Designing a minibinder against a DUF1488 domain-containing protein

This site on a DUF1488 domain-containing protein from a Deltaproteobacteria bacterium is rich in acidic loop residues and offers only small nonpolar side chains on its strands. Carboxylates and exposed backbone are well solvated, so a binder that covers them must make up for the water it displaces.

The target sequence: MDVEFGADEWFDHQRRKIVWFSAVVDEKCIDCGISIEALADHFGAFHDNPLPAFRNHRERIREVAARLIRERRFEDDGTIVIRSADLLQH

The starting minibinder, 68 residues long: MLLEVREKGRYSVFTFRFDGREVIITARLVRGRLFVAAAEARRGDEEIDLDDEDFRRAAREARRYLLQ

Folding the sequences together gives this model.
């Protein structure tokens, strides 16, 4: 399974407190995100500006998102959302 | 303003100029949705931070180009 990640990364501080990014798998776009709690707990993110921490750990976050996609662990709305538990070792 | 479009595999590389800044995005359509694989901005030869509004404008124009 080949997963491509997009360069667009943005923080939704008003609704879901998630940093969103995109992926493409089998020519379908998937909305991926990581919760601010997960970023703070594991990558030292600041709650008012988590993007630097996201960017410093982008490769690890993408690896986890790719794993969740391969394991088909989608949310009910079709998104992938990384939470603190997903960042613990397998 | 769109200055150049180059082909790179199944992606197109767009160069725009906005008020003395160049914005370069690498993108393709995926089922009608624009997917941006890379984005950067520069002023002359110097890399600068890509402003959100510049990115949205570049993406909108790139999508329009690809859908024609």
């Amino acid at each position: 399974m080949d997963v491509e990640f997009g360069a667009d990364e943005w923080f939704d501080h008003q609704r879901r407190k998630i940093v969103w990014f995109s992926a493409v798998v089998d020519e379908k776009c998937i909305d991926c995100g990581i919760s601010i709690e997960a970023l703070a707990d594991h990558f030292g993110a600041f709650h008012d500006n988590p993007l630097p921490a996201f960017r410093n750990h982008r490769e690890r976050i993408r690896e986890v998102a790719a794993r969740l996609i391969r394991e088909r662990r989608f949310e009910d709305d079709g998104t992938i959302v990384i939470r603190s538990a997903d960042l613990l070792q397998h | 303003m769109l200055l150049e479009v180059r082909e790179k595999g199944r992606y197109s590389v767009f160069t725009f100029r906005f008020d003395g800044r160049e914005v370069i995005i690498t993108a393709r359509l995926v089922r009608g949705r624009l997917f941006v694989a890379a984005a950067e901005a520069r002023r002359g030869d110097e890399e600068i931070d890509l402003d959100d509004e510049d990115f949205r404008r570049a993406a909108r124009e790139a999508r329009r180009y690809l859908l024609q």

All structures and outcomes here are predictions from a model, untested by experiment. Each variant is made from and compared with the best design so far, called the reference.

Variant 1. R33L, F35L, V36A and A37K alter the binder's fourth strand. Arg33 lies against target Cys29 and pairs with Asp31, while Phe35 covers target Glu4, Phe5, Gly6, Ala23 and Val24. Val36 shares a backbone hydrogen bond with target Ala7, and Ala37 grazes target Phe5 and Ala7. The calculation strongly disfavors the set. No reliable bound structure emerges, and no single substitution can be blamed.

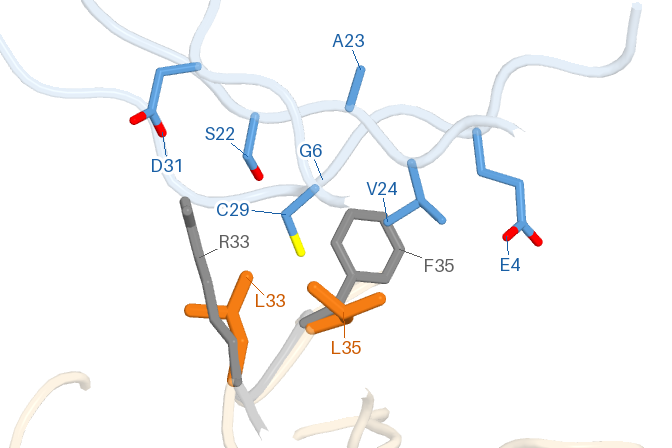
F35L and R33L, laid onto the reference pose near target Glu4, Val24, Cys29 and Asp31, with old side chains gray, new ones orange and target residues blue. Here and below, any dashes link polar atoms that lie close in one sampled model; the text counts only contacts that most of the models share.

Variant 2. Y11F, R31K, A37H and F55M come together. Binder Tyr11 hydrogen-bonds to target Glu4, and Arg31 to the backbone of target Glu27 while resting on Lys28. Binder Ala37 is peripheral, and Phe55 leans on target Asp8. The calculation is about indifferent, so the reference stays. Phe11, lacking the hydroxyl, lets go of Glu4, while Lys31 and His37 only brush target Glu27 and Ala7, respectively. Met55 still meets Asp8, and binder Phe35 loses target Ala23. The lost contacts may be minor, or offset by other changes.

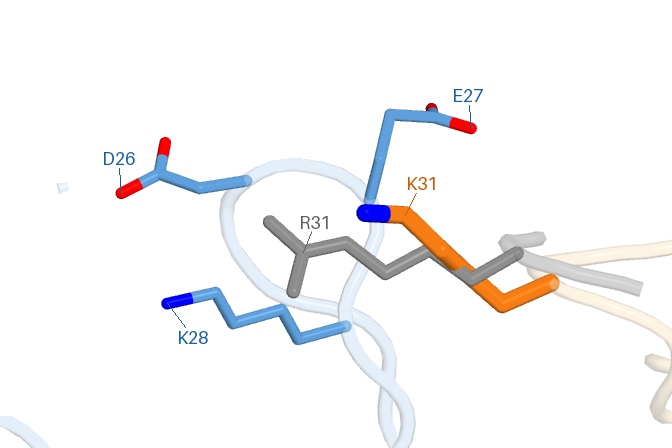
R31K beside target Asp26, Glu27 and Lys28.

Variant 3. F55Y adds a hydroxyl to the ring in the binder's helix that rests against target Asp8. This variant is disfavored and dropped. Tyr55 keeps the contact but gains no hydrogen bond to the target, so its hydroxyl may be shedding water for no return.

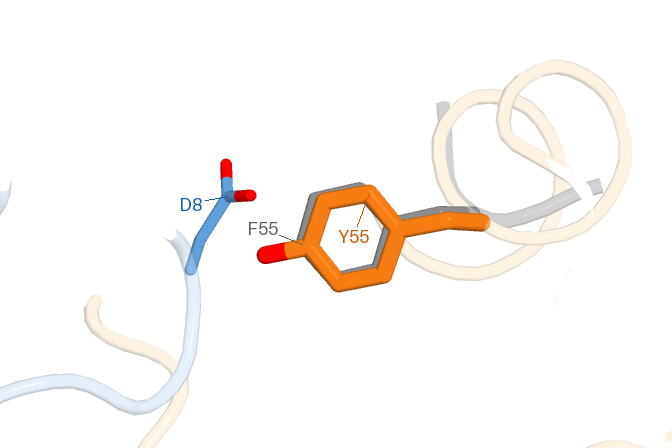
F55Y next to target Asp8.

Variant 4. R28Q replaces an arginine on the binder's third strand that forms salt bridges with target Glu4 and Glu27. The substitution is heavily disfavored, and the model cannot place the binder with confidence. Glutamine is polar but neutral, which suggests that positive charge matters between these carboxylates.

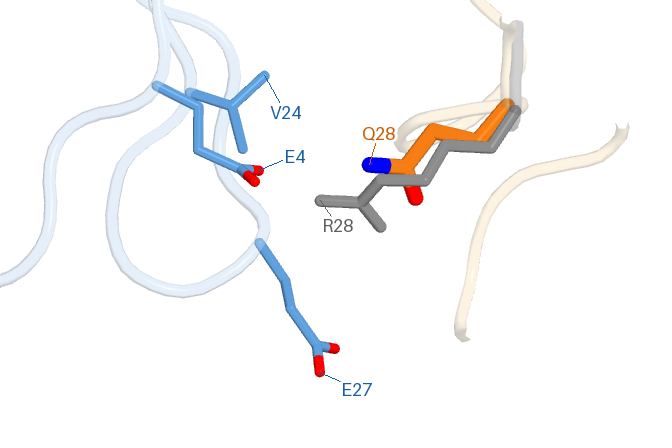
R28Q with target Glu4, Val24 and Glu27.

Variant 5. Y11K puts lysine on the binder's second strand, where tyrosine hydrogen-bonds to target Glu4. The calculation favors it, and it becomes the reference. Lys11 forms a salt bridge with Glu4, while binder Arg10 and Arg28 give up theirs to that residue and keep target Glu27. Giving Glu4 a cation of its own may arrange the charges better.

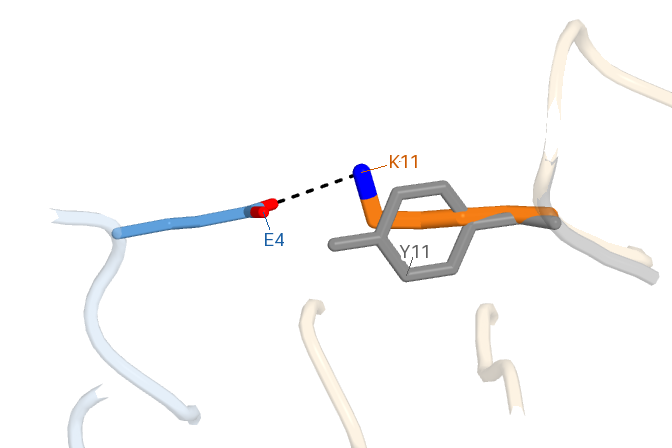
Y11K beside target Glu4.

Variant 6. K11Y exchanges the lysine paired with target Glu4 for tyrosine, alongside D51S in a loop and A62S and R63K in the helix, all at positions without lasting target contact. The combination is disfavored. Tyr11 hydrogen-bonds to Glu4 again, and binder Arg28 regains its bridge there. Undoing the previous gain is the likeliest cause, though the other substitutions may contribute.

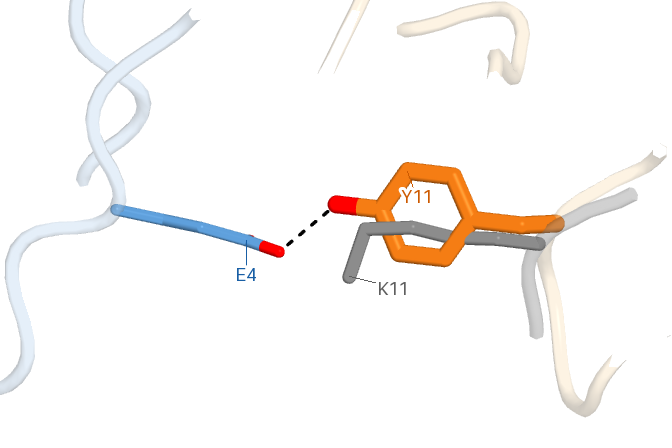
K11Y beside target Glu4.

Variant 7. F55Y again changes the ring lying on target Asp8, now with Lys11 in the binder. The calculation shows no clear preference, and Phe55 is retained. Tyr55 once more simply rests on Asp8, so its contacts do not explain the difference from variant 3.

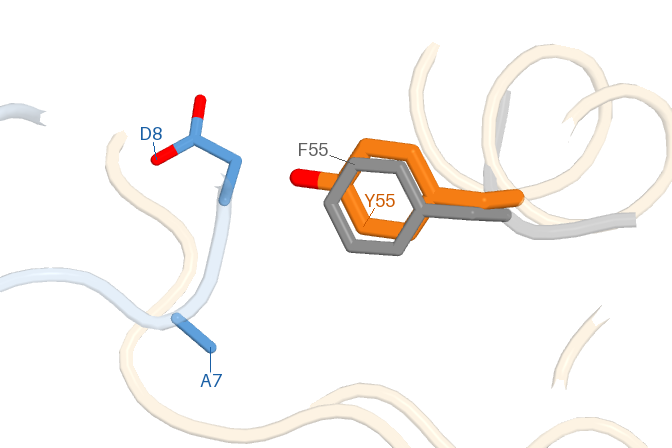
F55Y near target Ala7 and Asp8.

Variant 8. T15R places a long cation on the binder's second strand, where threonine has no persistent contact with the target. It is strongly disfavored by the calculation, which finds no dependable binding arrangement. Interface contacts offer no explanation; losing a β-branched, strand-forming residue might disturb the binder's own sheet.

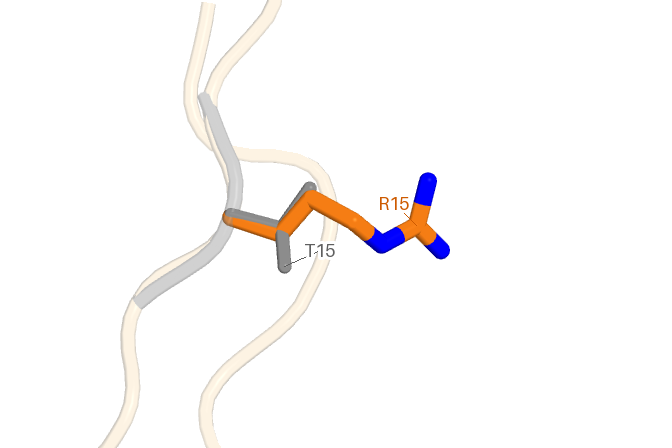
T15R laid onto the reference pose, with no target residue near enough to draw.

Variant 9. V30L lengthens a side chain on the binder's third strand that nestles among target Val24, Glu27, Lys28 and Cys29. The calculation disfavors this by a wide margin. Leu30 keeps Val24 and Glu27 but loses Lys28 and Cys29. Both side chains are hydrophobic, so valine's compact shape is probably what suits this spot.

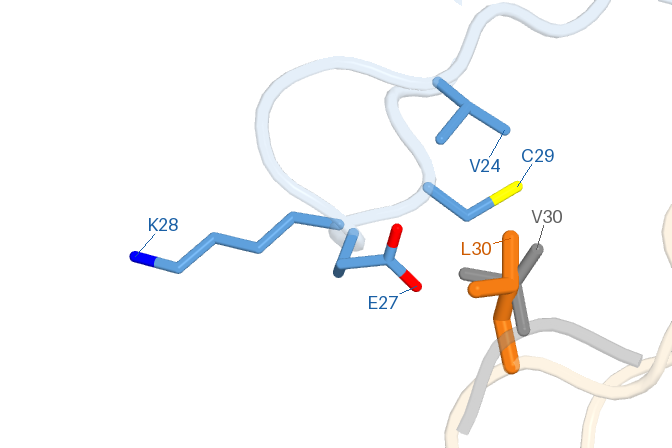
V30L among target Val24, Glu27, Lys28 and Cys29.

Variant 10. S12T and L34P change the binder's second and fourth strands, and F55Y and R63K its helix. Of the old residues, only Phe55 touches the target consistently, at Asp8. This variant is favored, and all four substitutions pass into the reference. Tyr55 now lies against target Ala7 and Asp8 and hydrogen-bonds to both the backbone and side chain of Asp8, with which Lys63 forms a salt bridge. Binder Phe35 also reaches target Ser22. Thr12 and Pro34 have no regular target partner, but might help position the helix, since F55Y and R63K made no such bonds in earlier variants. The credit belongs to the group.

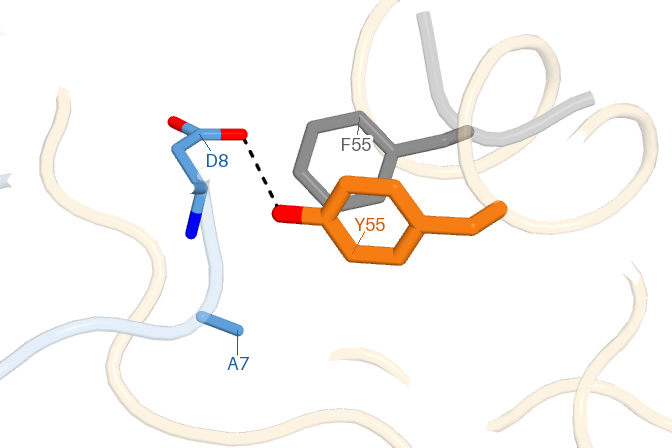
F55Y with target Ala7 and Asp8.

Variant 11. R10K swaps cations in a binder loop, where arginine pairs with target Glu27. The result is essentially unchanged, and the reference keeps Arg10. Lys10 makes no lasting contact, so this bridge seems dispensable, perhaps because binder Arg28 also serves Glu27.

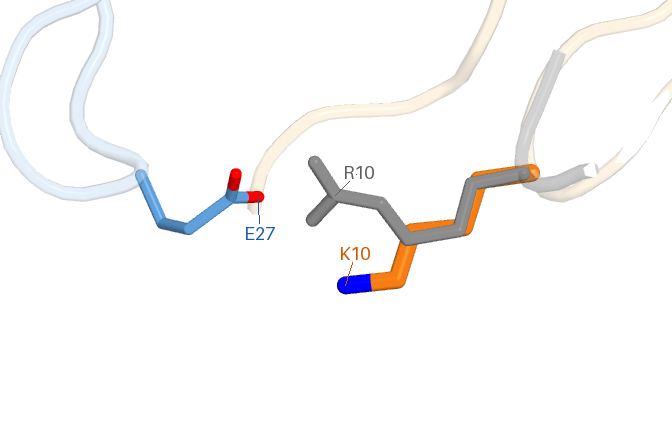
R10K near target Glu27.

Variant 12. K11Y, R28K, V36I and R64E are combined. Binder Lys11 and Arg28 pair with target Glu4 and Glu27, respectively; Val36 bonds to the backbone of target Ala7, and Arg64, in the helix, has no steady target partner. The calculation strongly disfavors the variant. Ile36 preserves the backbone bond, but binder Tyr11 and Lys28 both engage Glu4, and binder Arg10 loses Glu27. Leaving Glu27 without its salt bridges is a plausible cause, as is adding negative charge against an acidic target.

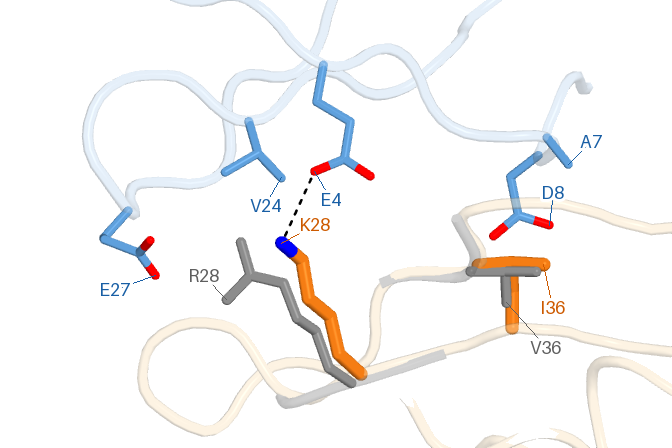
V36I and R28K with target Glu4, Ala7, Asp8, Val24 and Glu27.

Variant 13. F35I replaces the binder ring that spans target Glu4 to Gly6 and Ser22 to Val24. It is sharply disfavored, and no trustworthy complex is predicted. Isoleucine is nonpolar too, but probably lacks the reach and flat face needed to cover loop and strand together.

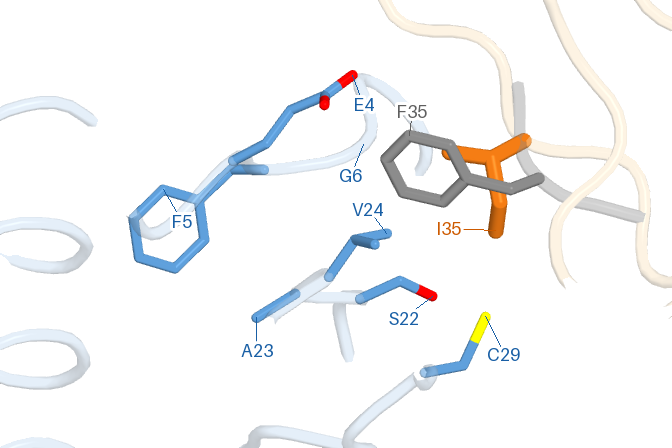
F35I amid target Glu4, Phe5, Gly6, Ser22, Ala23 and Val24.

Variant 14. R28N, V30K, Y55R and K63I change the binder's third strand and helix. Arg28 pairs with target Glu27, Val30 sits by target Val24 and Glu27 to Cys29, and Tyr55 and Lys63 hold target Asp8. The calculation disfavors the set heavily. The binder takes a different pose in which none of the new residues keeps contact with the target, presumably because several anchors vanish at once.

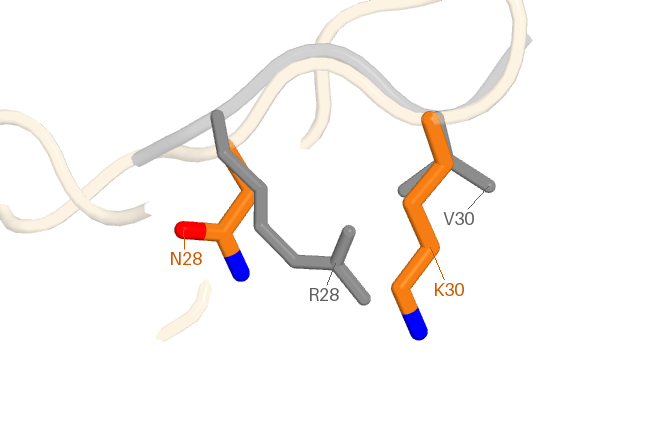
V30K and R28N, with the old binder laid onto the new pose and no target residue near enough to draw.

Variant 15. R28I puts a hydrocarbon side chain in place of the binder arginine paired with target Glu27. This substitution is strongly disfavored. Ile28 finds no stable partner, and binder Tyr55 loses its bond to the backbone of target Asp8. As with glutamine, the likely problem is the absence of a long cation beside the acidic loop.

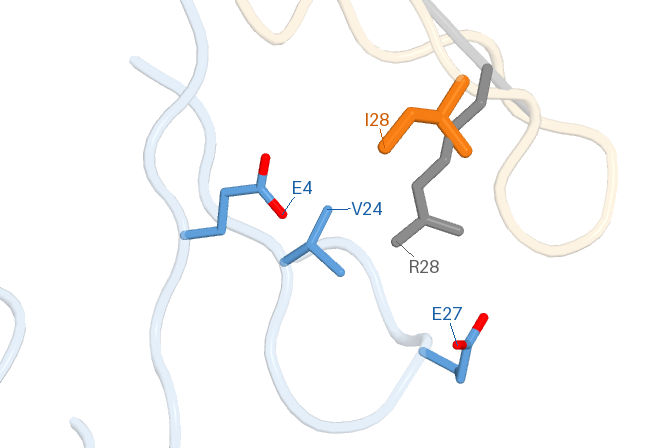
R28I near target Glu4, Val24 and Glu27.

Variant 16. R31Q, F35R, A38V and Y55H are made together. Binder Arg31 bonds to the backbone of target Glu27, close to the like charge of target Lys28, and Phe35 covers the target patch around Gly6 and Ala23. Binder Ala38 skims target Ala7, while Tyr55 engages Ala7 and Asp8. Strongly disfavored by the calculation, the variant has no well-defined docking. Given variant 13, losing the Phe35 ring could suffice, although it is not isolated here.

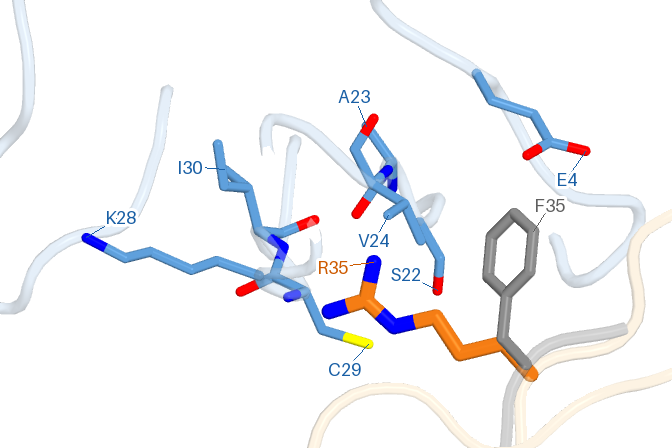
F35R laid onto the reference pose near target Glu4, Ser22, Ala23, Val24 and Cys29.

Variant 17. The substitutions are V30I, R33E, A37V and Y55D. Binder Val30 fits by target Val24 and Cys29, Arg33 pairs with target Asp31, Ala37 lightly meets target Glu4 to Ala7, and Tyr55 bonds to target Asp8. The calculation disfavors them greatly and yields no convincing placement. The new carboxylates would plausibly repel Asp31 and Asp8, and the larger nonpolar residues may add crowding.

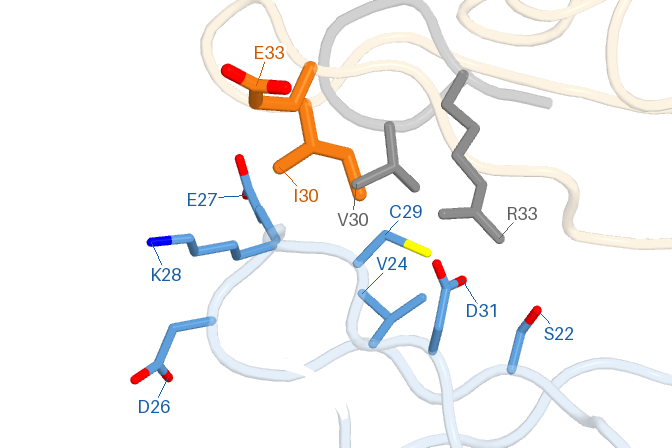
V30I and R33E with target Val24, Glu27, Lys28, Cys29 and Asp31.

The best design is variant 10, which carries Y11K, S12T, L34P, F55Y and R63K. The calculation strongly favors it over the start and predicts its interface with confidence.

Its sequence: MLLEVREKGRKTVFTFRFDGREVIITARLVRGRPFVAAAEARRGDEEIDLDDEDYRRAAREAKRYLLQ

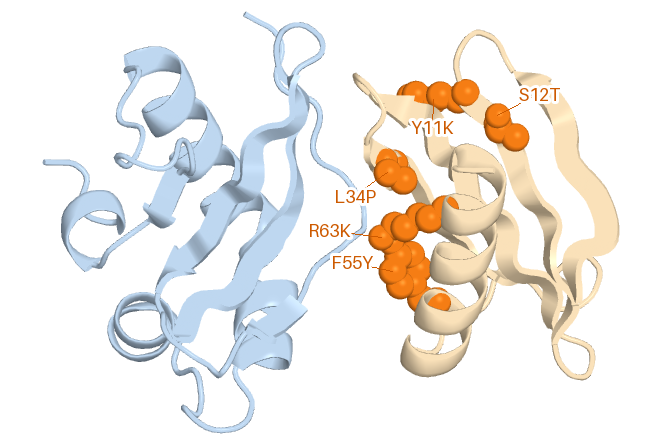
The final complex, with the target pale blue, the binder pale orange and side chains that differ from the start as orange spheres.

The predictions favor a closely fitted nonpolar center on the binder: an aromatic Phe35 across the target's loop and strand, and a compact Val30 beside target Val24 and Cys29. Next to them, binder position 36 bonds to target Ala7 through its backbone.

Around that center, they favor cations matched to the target's acids: Lys11 for Glu4 and Arg28 for Glu27, with Arg10 more forgiving. The modelled interface also pairs binder Arg33 with target Asp31, binder Tyr55 and Lys63 with target Asp8, and binder Asp52 with target Arg55, though the separate worth of these pairs is unknown. Tyr55 is favored only in company with Thr12, Pro34 and Lys63.

The changes to avoid, by these predictions, are neutral residues at binder position 28, arginine at 15, and even conservative-looking swaps such as leucine at 30 or isoleucine at 35. New acids facing the target's carboxylates also look unpromising, though they appear only in combination with other substitutions.